# Mutating a nanobody against a PepSY domain

The binder covered a largely β-sheet surface of a PepSY domain-containing protein from Mesorhizobium, along with part of a helix and nearby loops.

Target sequence: MVRYHVDELYGEEVVASVDTDAYDALGAVEAVTGKVAYPRAVQQQQHWFRVIDEDGSIYEFNLDENLQVVDFAK

Starting nanobody sequence: EVQLLESGGGLVQPGGSLRLSCAASGRTSSIIKRAWFRQAPGKERELVSEIFFLGGANYADSVKGRFTISRDNSKNTLYLQMNSLKPEDTAVYYCNASHYEGGDLNQYWGQGTLVTVSS

Computed backbone of the complex, before any changes:
């Protein structure tokens, strides 16, 4: 696993941050939120997540409205 | 389909404290933000405090240092601890929750609980 920095954003404002270990950026946001996530589309959704790896690469996600990562083994 | 129910309002003397609660039911797993608003007679409803999905919180300047928002996710309950209450805090306090549905931001409101700060 690798260390990721996960930001929660509302609009352009970072409203919370947490670090986590995961196998990839998608796994990081899903581990932190408990929600199924997908790559951020060009949409007007103001609630989104930014994941930053150790190399400084940035990955952007939205959460699924309904689906949770239930029964997920770590 | 989220229902919100506030409690804990009442009459208190200046300098006193109250703790408001807001129980949520229904599809609470889709909530991304929770907040407290208040509305005094003859005034617009204003944001008092909000708490985001990962637990970051904001406060109106007029309540910073006196009010604390918190939550208990295992009980689906939002709290507002109000200390050092002033007559200016007199208002109906509303619980609010936000979630996305079909790409649109929807909000749910409680019925309100009255807080009166008076001698």
């Amino acid at each position: 696993m690798v260390r990721y920095h996960v930001d929660e954003l509302y609009g352009e404002e970072v409203v919370a941050s947490v670090d986590t270990d995961a196998y990839d950026a998608l796994g990081a946001v899903e581990a932190v939120t408990g929600k199924v996530a997908y790559p951020r589309a060009v949409q007007q959704q103001q609630h989104w997540f930014r994941v930053i790896d150790e190399d400084g690469s940035i990955y952007e996600f939205n959460l699924d409205e309904n689906l949770q990562v239930v029964d997920f083994a770590k | 389909e989220v229902q919100l129910l506030e409690s804990g309002g009442g009459l208190v003397q200046p300098g006193g404290s109250l703790r408001l609660s807001c129980a949520a039911s229904g599809r609470t797993s889709s909530i991304i933000k929770r907040a407290w608003f208040r509305q005094a007679p003859g005034k617009e409803r204003e944001l008092v405090s909000e708490i985001f999905f990962l637990g970051g919180a904001n406060y109106a300047d007029s309540v910073k240092g006196r009010f604390t928002i918190s939550r208990d996710n295992s009980k689906n309950t939002l709290y507002l601890q109000m200390n050092s209450l002033k007559p200016e805090d007199t208002a109906v306090y509303y619980c609010n929750a936000s979630h996305y549905e079909g790409g649109d931001l929807n909000q749910y409101w409680g019925q309100g609980t009255l807080v009166t700060v008076s001698s």

Numbering runs sequentially along each chain, without an antibody scheme. All structures and binding effects here were computed, not measured.

At the start, the binder's CDR2 lay against target Glu8, Tyr10, Val15, Val32, Thr33 and Phe49. CDR3 met target Gln45, Gln46, His47 and Glu65, while CDR1 contacts included target Lys35 and Asn66. Each candidate was built from and compared with the best design so far, called the reference.

## N106G

N106G rendered the binder more potent in the prediction, and this candidate became the reference. Neither residue at this CDR3 position touched the target steadily. Nearby, binder Leu105 gained contact with target Gln46, and binder Tyr100 traded hydrogen bonds to the target backbone for one to His47. Glycine's flexibility may have let the loop resettle.

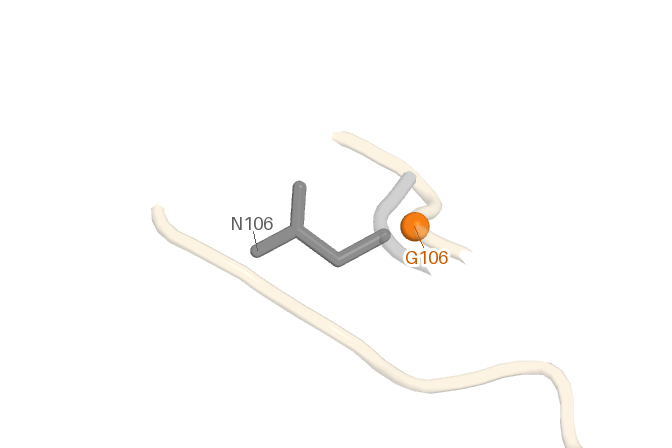
N106G is shown with no target residue close enough to draw; close-ups use gray for the old side chain, orange for the new and blue for target residues. Dashes in these pictures mark polar contacts in a single prediction; the discussion ignores those that don't recur across predictions.

## S30G + F53Y

S30G + F53Y left the predicted hold far looser and was discarded. In CDR1, Ser30 had only grazed target Glu65, whereas Phe53 in CDR2 had rested on target Thr33, Lys35 and Leu63. The candidate could not be placed reliably on the target, and neither mutation could be blamed individually.

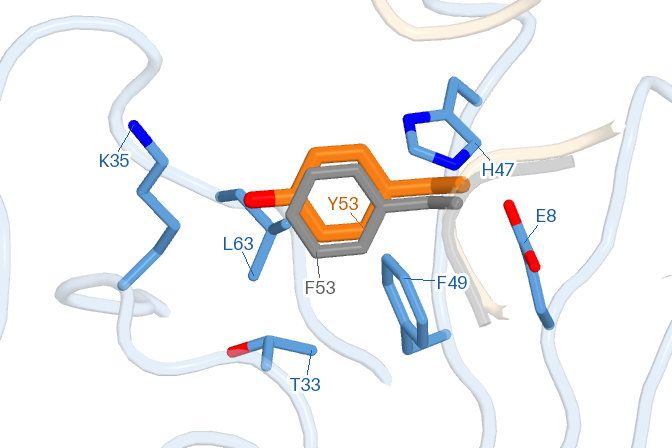
F53Y is shown with target Glu8, Thr33, Lys35, His47, Phe49 and Leu63.

## S30G + F52W

Following S30G + F52W, the binder was expected to bind more tightly, and both mutations were carried forward. Gly30 had no lasting target contact. In CDR2, Trp52 kept phenylalanine's contacts with target Tyr10 and Val15 and added Glu8, plausibly through its broader ring. Binder Leu54 also reached target Val18.

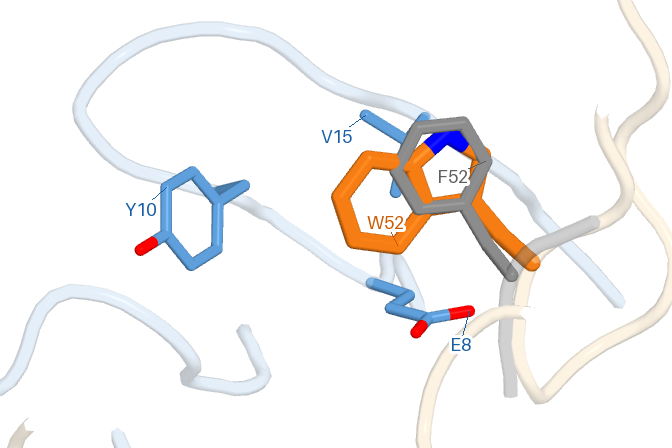
F52W is shown with target Glu8, Tyr10 and Val15.

## W52F

When W52F was applied, predicted binding weakened sharply, so Trp52 stayed. No dependable binding geometry remained, suggesting that tryptophan's spread across target Glu8, Tyr10 and Val15 was important once Gly30 was present. This candidate was also S30G + F53Y without the tyrosine, so that earlier loss need not have come from Tyr53.

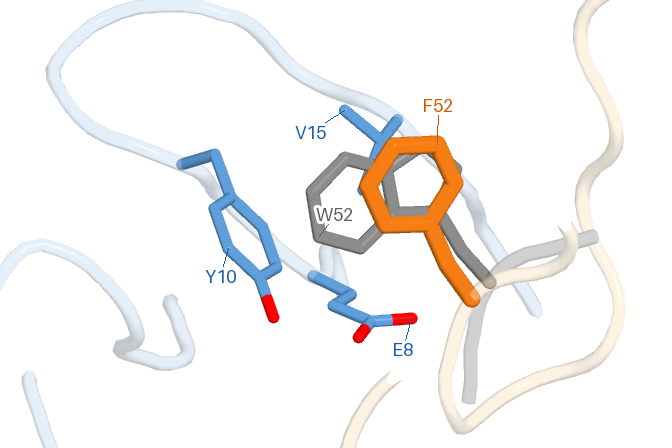
W52F is shown with target Glu8, Tyr10 and Val15.

## S29E

With S29E, computed binding held about steady, and the reference was unchanged. Both serine and glutamate at this CDR1 position hydrogen-bonded to target Lys35 through their backbone, which probably made the side chain unimportant.

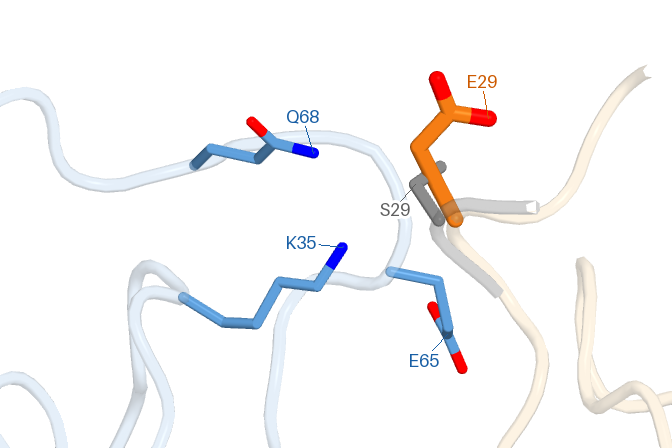
S29E is shown with target Lys35, Glu65 and Gln68.

## G56A + L105I

Introducing G56A + L105I greatly weakened modelled binding, and the pair was dropped. In CDR2, Ala56 pressed on target Ala16, which glycine had only brushed. In CDR3, Ile105 nearly lost leucine's contact with target Tyr10. Binder Leu54 also left target Val18, and binder Tyr100 left His47. Either mutation could have been responsible.

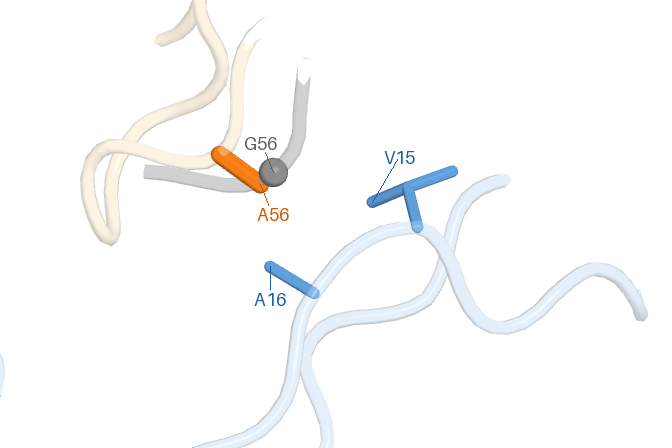
G56A is shown with target Val15 and Ala16.

## F53T + G56R

F53T + G56R made the binder far less potent in the prediction and was not kept. Thr53 exchanged target Lys35 for Phe49 and added a hydrogen bond to Glu8, while Arg56 lay against target Val15 and Ala16. These added contacts did not explain the loss.

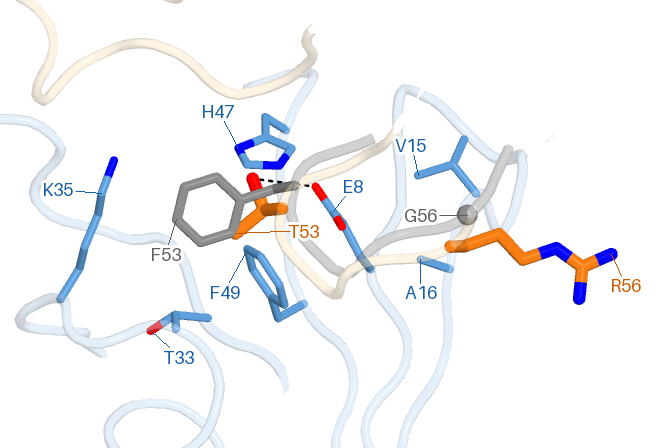
F53T + G56R is shown with target Glu8, Val15, Ala16, Thr33, Lys35, His47 and Phe49.

## L105F

L105F loosened the computed hold, so leucine remained. Both side chains rested on target Tyr10, and the aromatic ring gained no new partner. The contacts offered no clear reason for the decline.

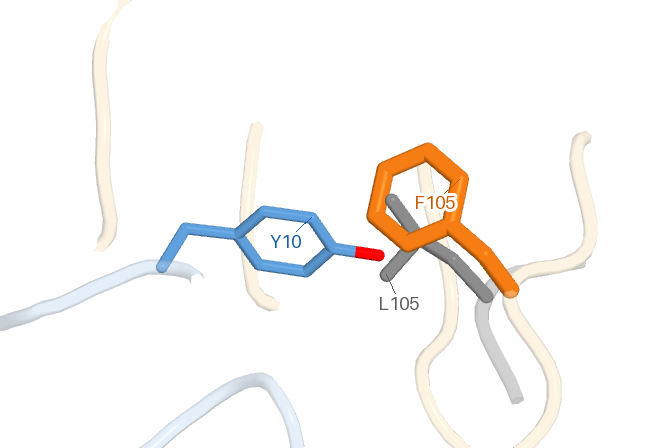
L105F is shown with target Tyr10.

## F53V

After F53V, tighter binding was predicted, giving a new reference. Valine kept the backbone hydrogen bond to target Glu8 and the contact with Thr33, but met Phe49 instead of Lys35. Binder Trp52 now reached target His47, and binder Gly103 bonded to Glu65 through its backbone. A compact hydrophobic side chain may have let CDR2 seat more closely.

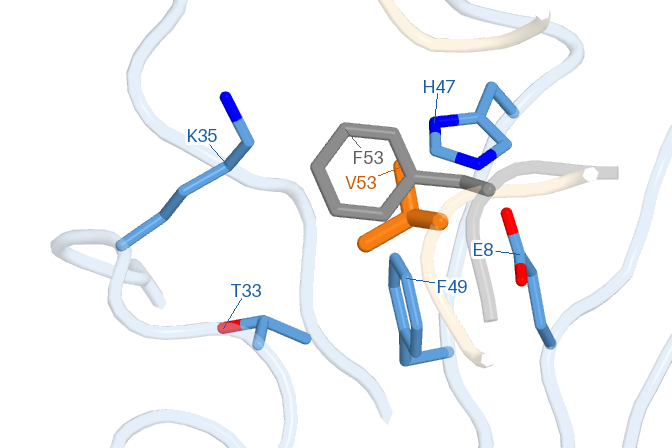
F53V is shown with target Glu8, Thr33, Lys35, His47 and Phe49.

## W52F with Val53 present

When W52F was applied to this reference, modelled binding fell steeply, and tryptophan was retained. Phe52 still touched target Glu8, Tyr10 and Val15 but lost His47, which binder Val53 picked up. Binder Leu54 lost target Val18. The smaller ring apparently could not span the same surface.

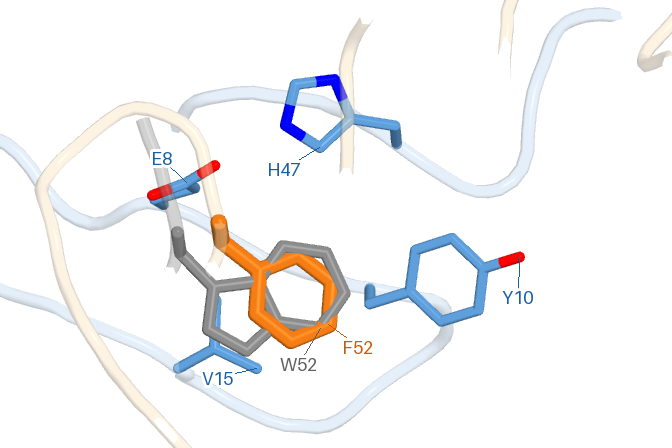
W52F is shown with target Glu8, Tyr10, Val15 and His47.

## R27T + I31Q

With R27T + I31Q, predicted affinity stayed about level, and neither CDR1 mutation was adopted. Thr27 gave up arginine's faint contact with target Gln68. Gln31 formed a backbone hydrogen bond to target Lys35, which isoleucine had only skimmed, and binder Ser29 gained a bond to the backbone of target Asn66. The extra bonds brought no evident net benefit.

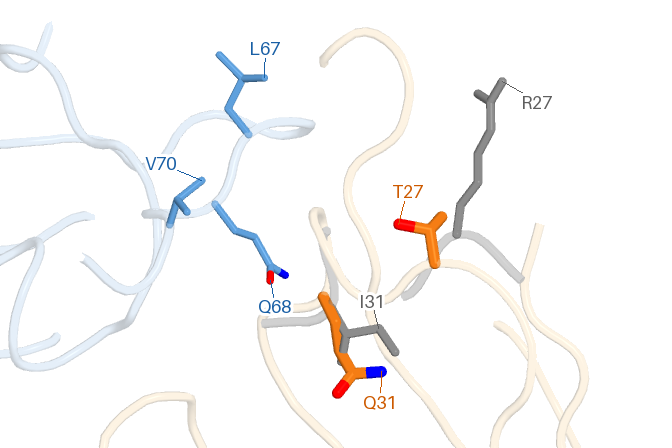
R27T + I31Q is shown with target Leu67, Gln68 and Val70.

## W52R

Introducing W52R weakened computed binding drastically, and it was rejected. Tryptophan had covered target Glu8, Tyr10, Val15 and His47, but with arginine no credible bound arrangement emerged. A flexible, charged chain presumably could not replace the broad ring, even with an acidic residue nearby.

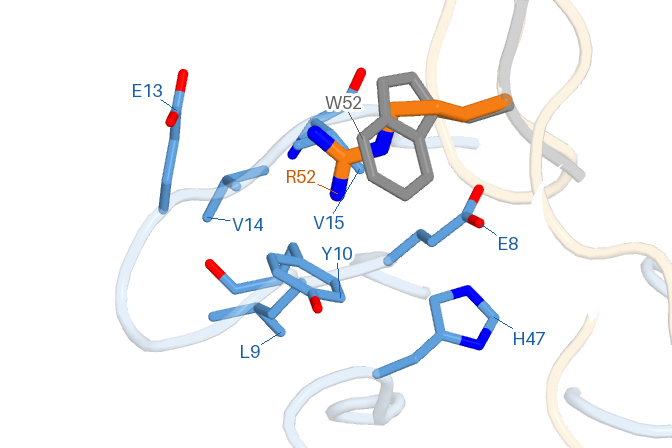
W52R is laid onto the earlier design's pose, with target Glu8, Leu9, Tyr10, Glu13, Val14, Val15 and His47.

## L54G + G102T

L54G + G102T rendered the binder much less potent in the model and was set aside. In CDR2, Leu54 had nestled among target Glu8, Val18, Val32, Thr33 and Phe49. In CDR3, the Gly102 backbone had bonded to target Glu65. The candidate's placement became uncertain. Emptying a hydrophobic site was a plausible cause, but threonine could also have disturbed CDR3.

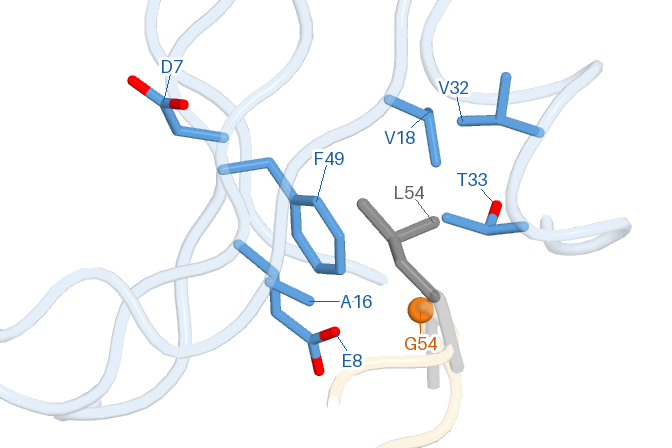
L54G is laid onto the earlier design's pose, with target Asp7, Glu8, Ala16, Val18, Val32, Thr33 and Phe49.

## H99W

H99W left the predicted hold looser, so histidine stayed. His99 in CDR3 had no stable target contact, and tryptophan merely grazed target Asn66. Binder Gly103 lost its bond to target Glu65, suggesting that the added bulk shifted the loop.

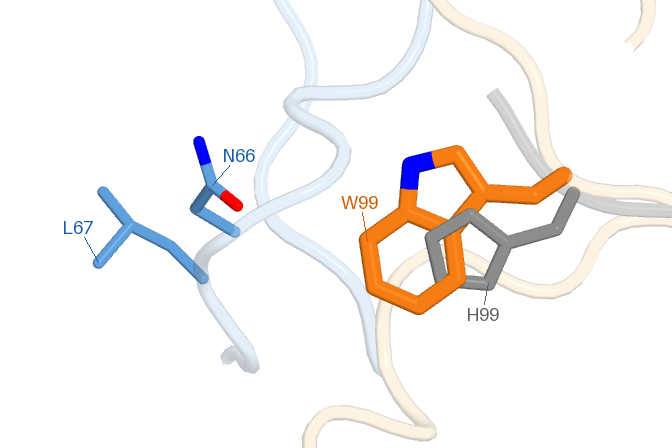
H99W is shown with target Asn66 and Leu67.

## G56E

Following G56E, the binder was expected to bind far less tightly, and the reference stood. Unlike glycine, Glu56 leaned on target Ala16 and hydrogen-bonded to the Ser17 backbone. Binder Leu54 acquired contacts with target Val6, Ala16 and Ser17. The new side chain may have nudged CDR2 into a less favorable position.

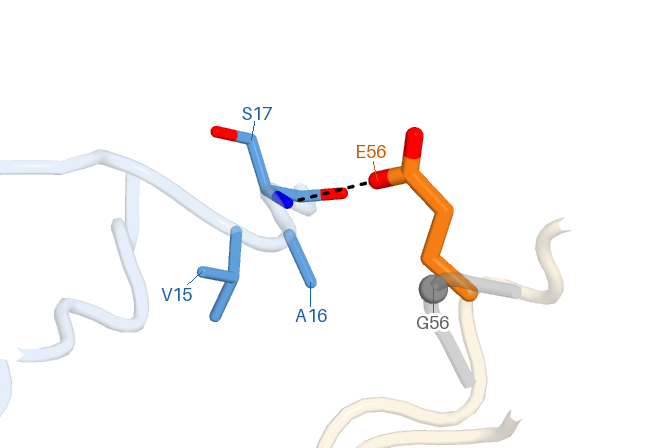
G56E is shown with target Val15, Ala16 and Ser17.

## G56V

When G56V was applied, computed binding weakened, and glycine was kept. Val56 met target Ala16, binder Leu54 added target Ala16 and Ser17, and binder Gly103 lost its bond to Glu65. Every candidate replacing Gly56 had fared worse, whatever the charge, suggesting a need for little bulk or for glycine's backbone freedom.

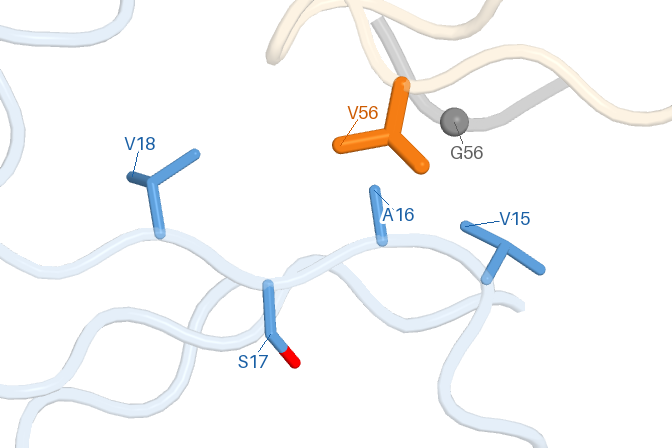
G56V is shown with target Val15, Ala16, Ser17 and Val18.

## E101Y

With E101Y, predicted binding was essentially unchanged, and the mutation was not retained. Both residues at this CDR3 position only brushed target Glu65, probably too lightly for charge or ring to matter.

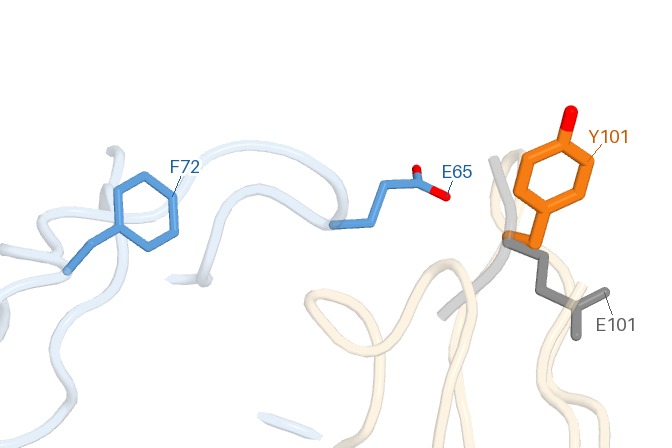
E101Y is shown with target Glu65 and Phe72.

## The resulting design and the target's preferences

The best design carried S30G + F52W + F53V + N106G. It was predicted to bind far better than the starting nanobody, with moderate confidence in its interface.

Final sequence: EVQLLESGGGLVQPGGSLRLSCAASGRTSGIIKRAWFRQAPGKERELVSEIWVLGGANYADSVKGRFTISRDNSKNTLYLQMNSLKPEDTAVYYCNASHYEGGDLGQYWGQGTLVTVSS

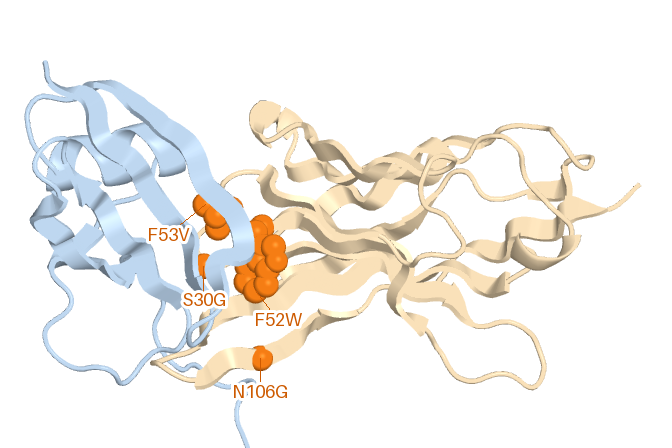
The whole final complex is shown with the target pale blue, the binder pale orange and side chains differing from the start as orange spheres.

The predictions favored an interface centered on CDR2. Binder position 52 suited tryptophan, spanning target Glu8, Tyr10, Val15 and His47. Position 53 suited compact valine against target Thr33 and Phe49. Leu54 filled the hydrophobic site at target Val18, Val32 and Phe49, although it was never changed alone. The backbones of Val53 and Leu54 both bonded to target Glu8.

In CDR3, the favored design kept Tyr100 against target Gln45, His47 and Glu65, the backbones of Gly102 and Gly103 bonded to Glu65, and glycine at 106. The changes tried at binder positions 27, 29, 31 and 101 mattered little. The predictions argued against phenylalanine or arginine at 52, replacing Gly56, and larger aromatic rings at 99 or 105.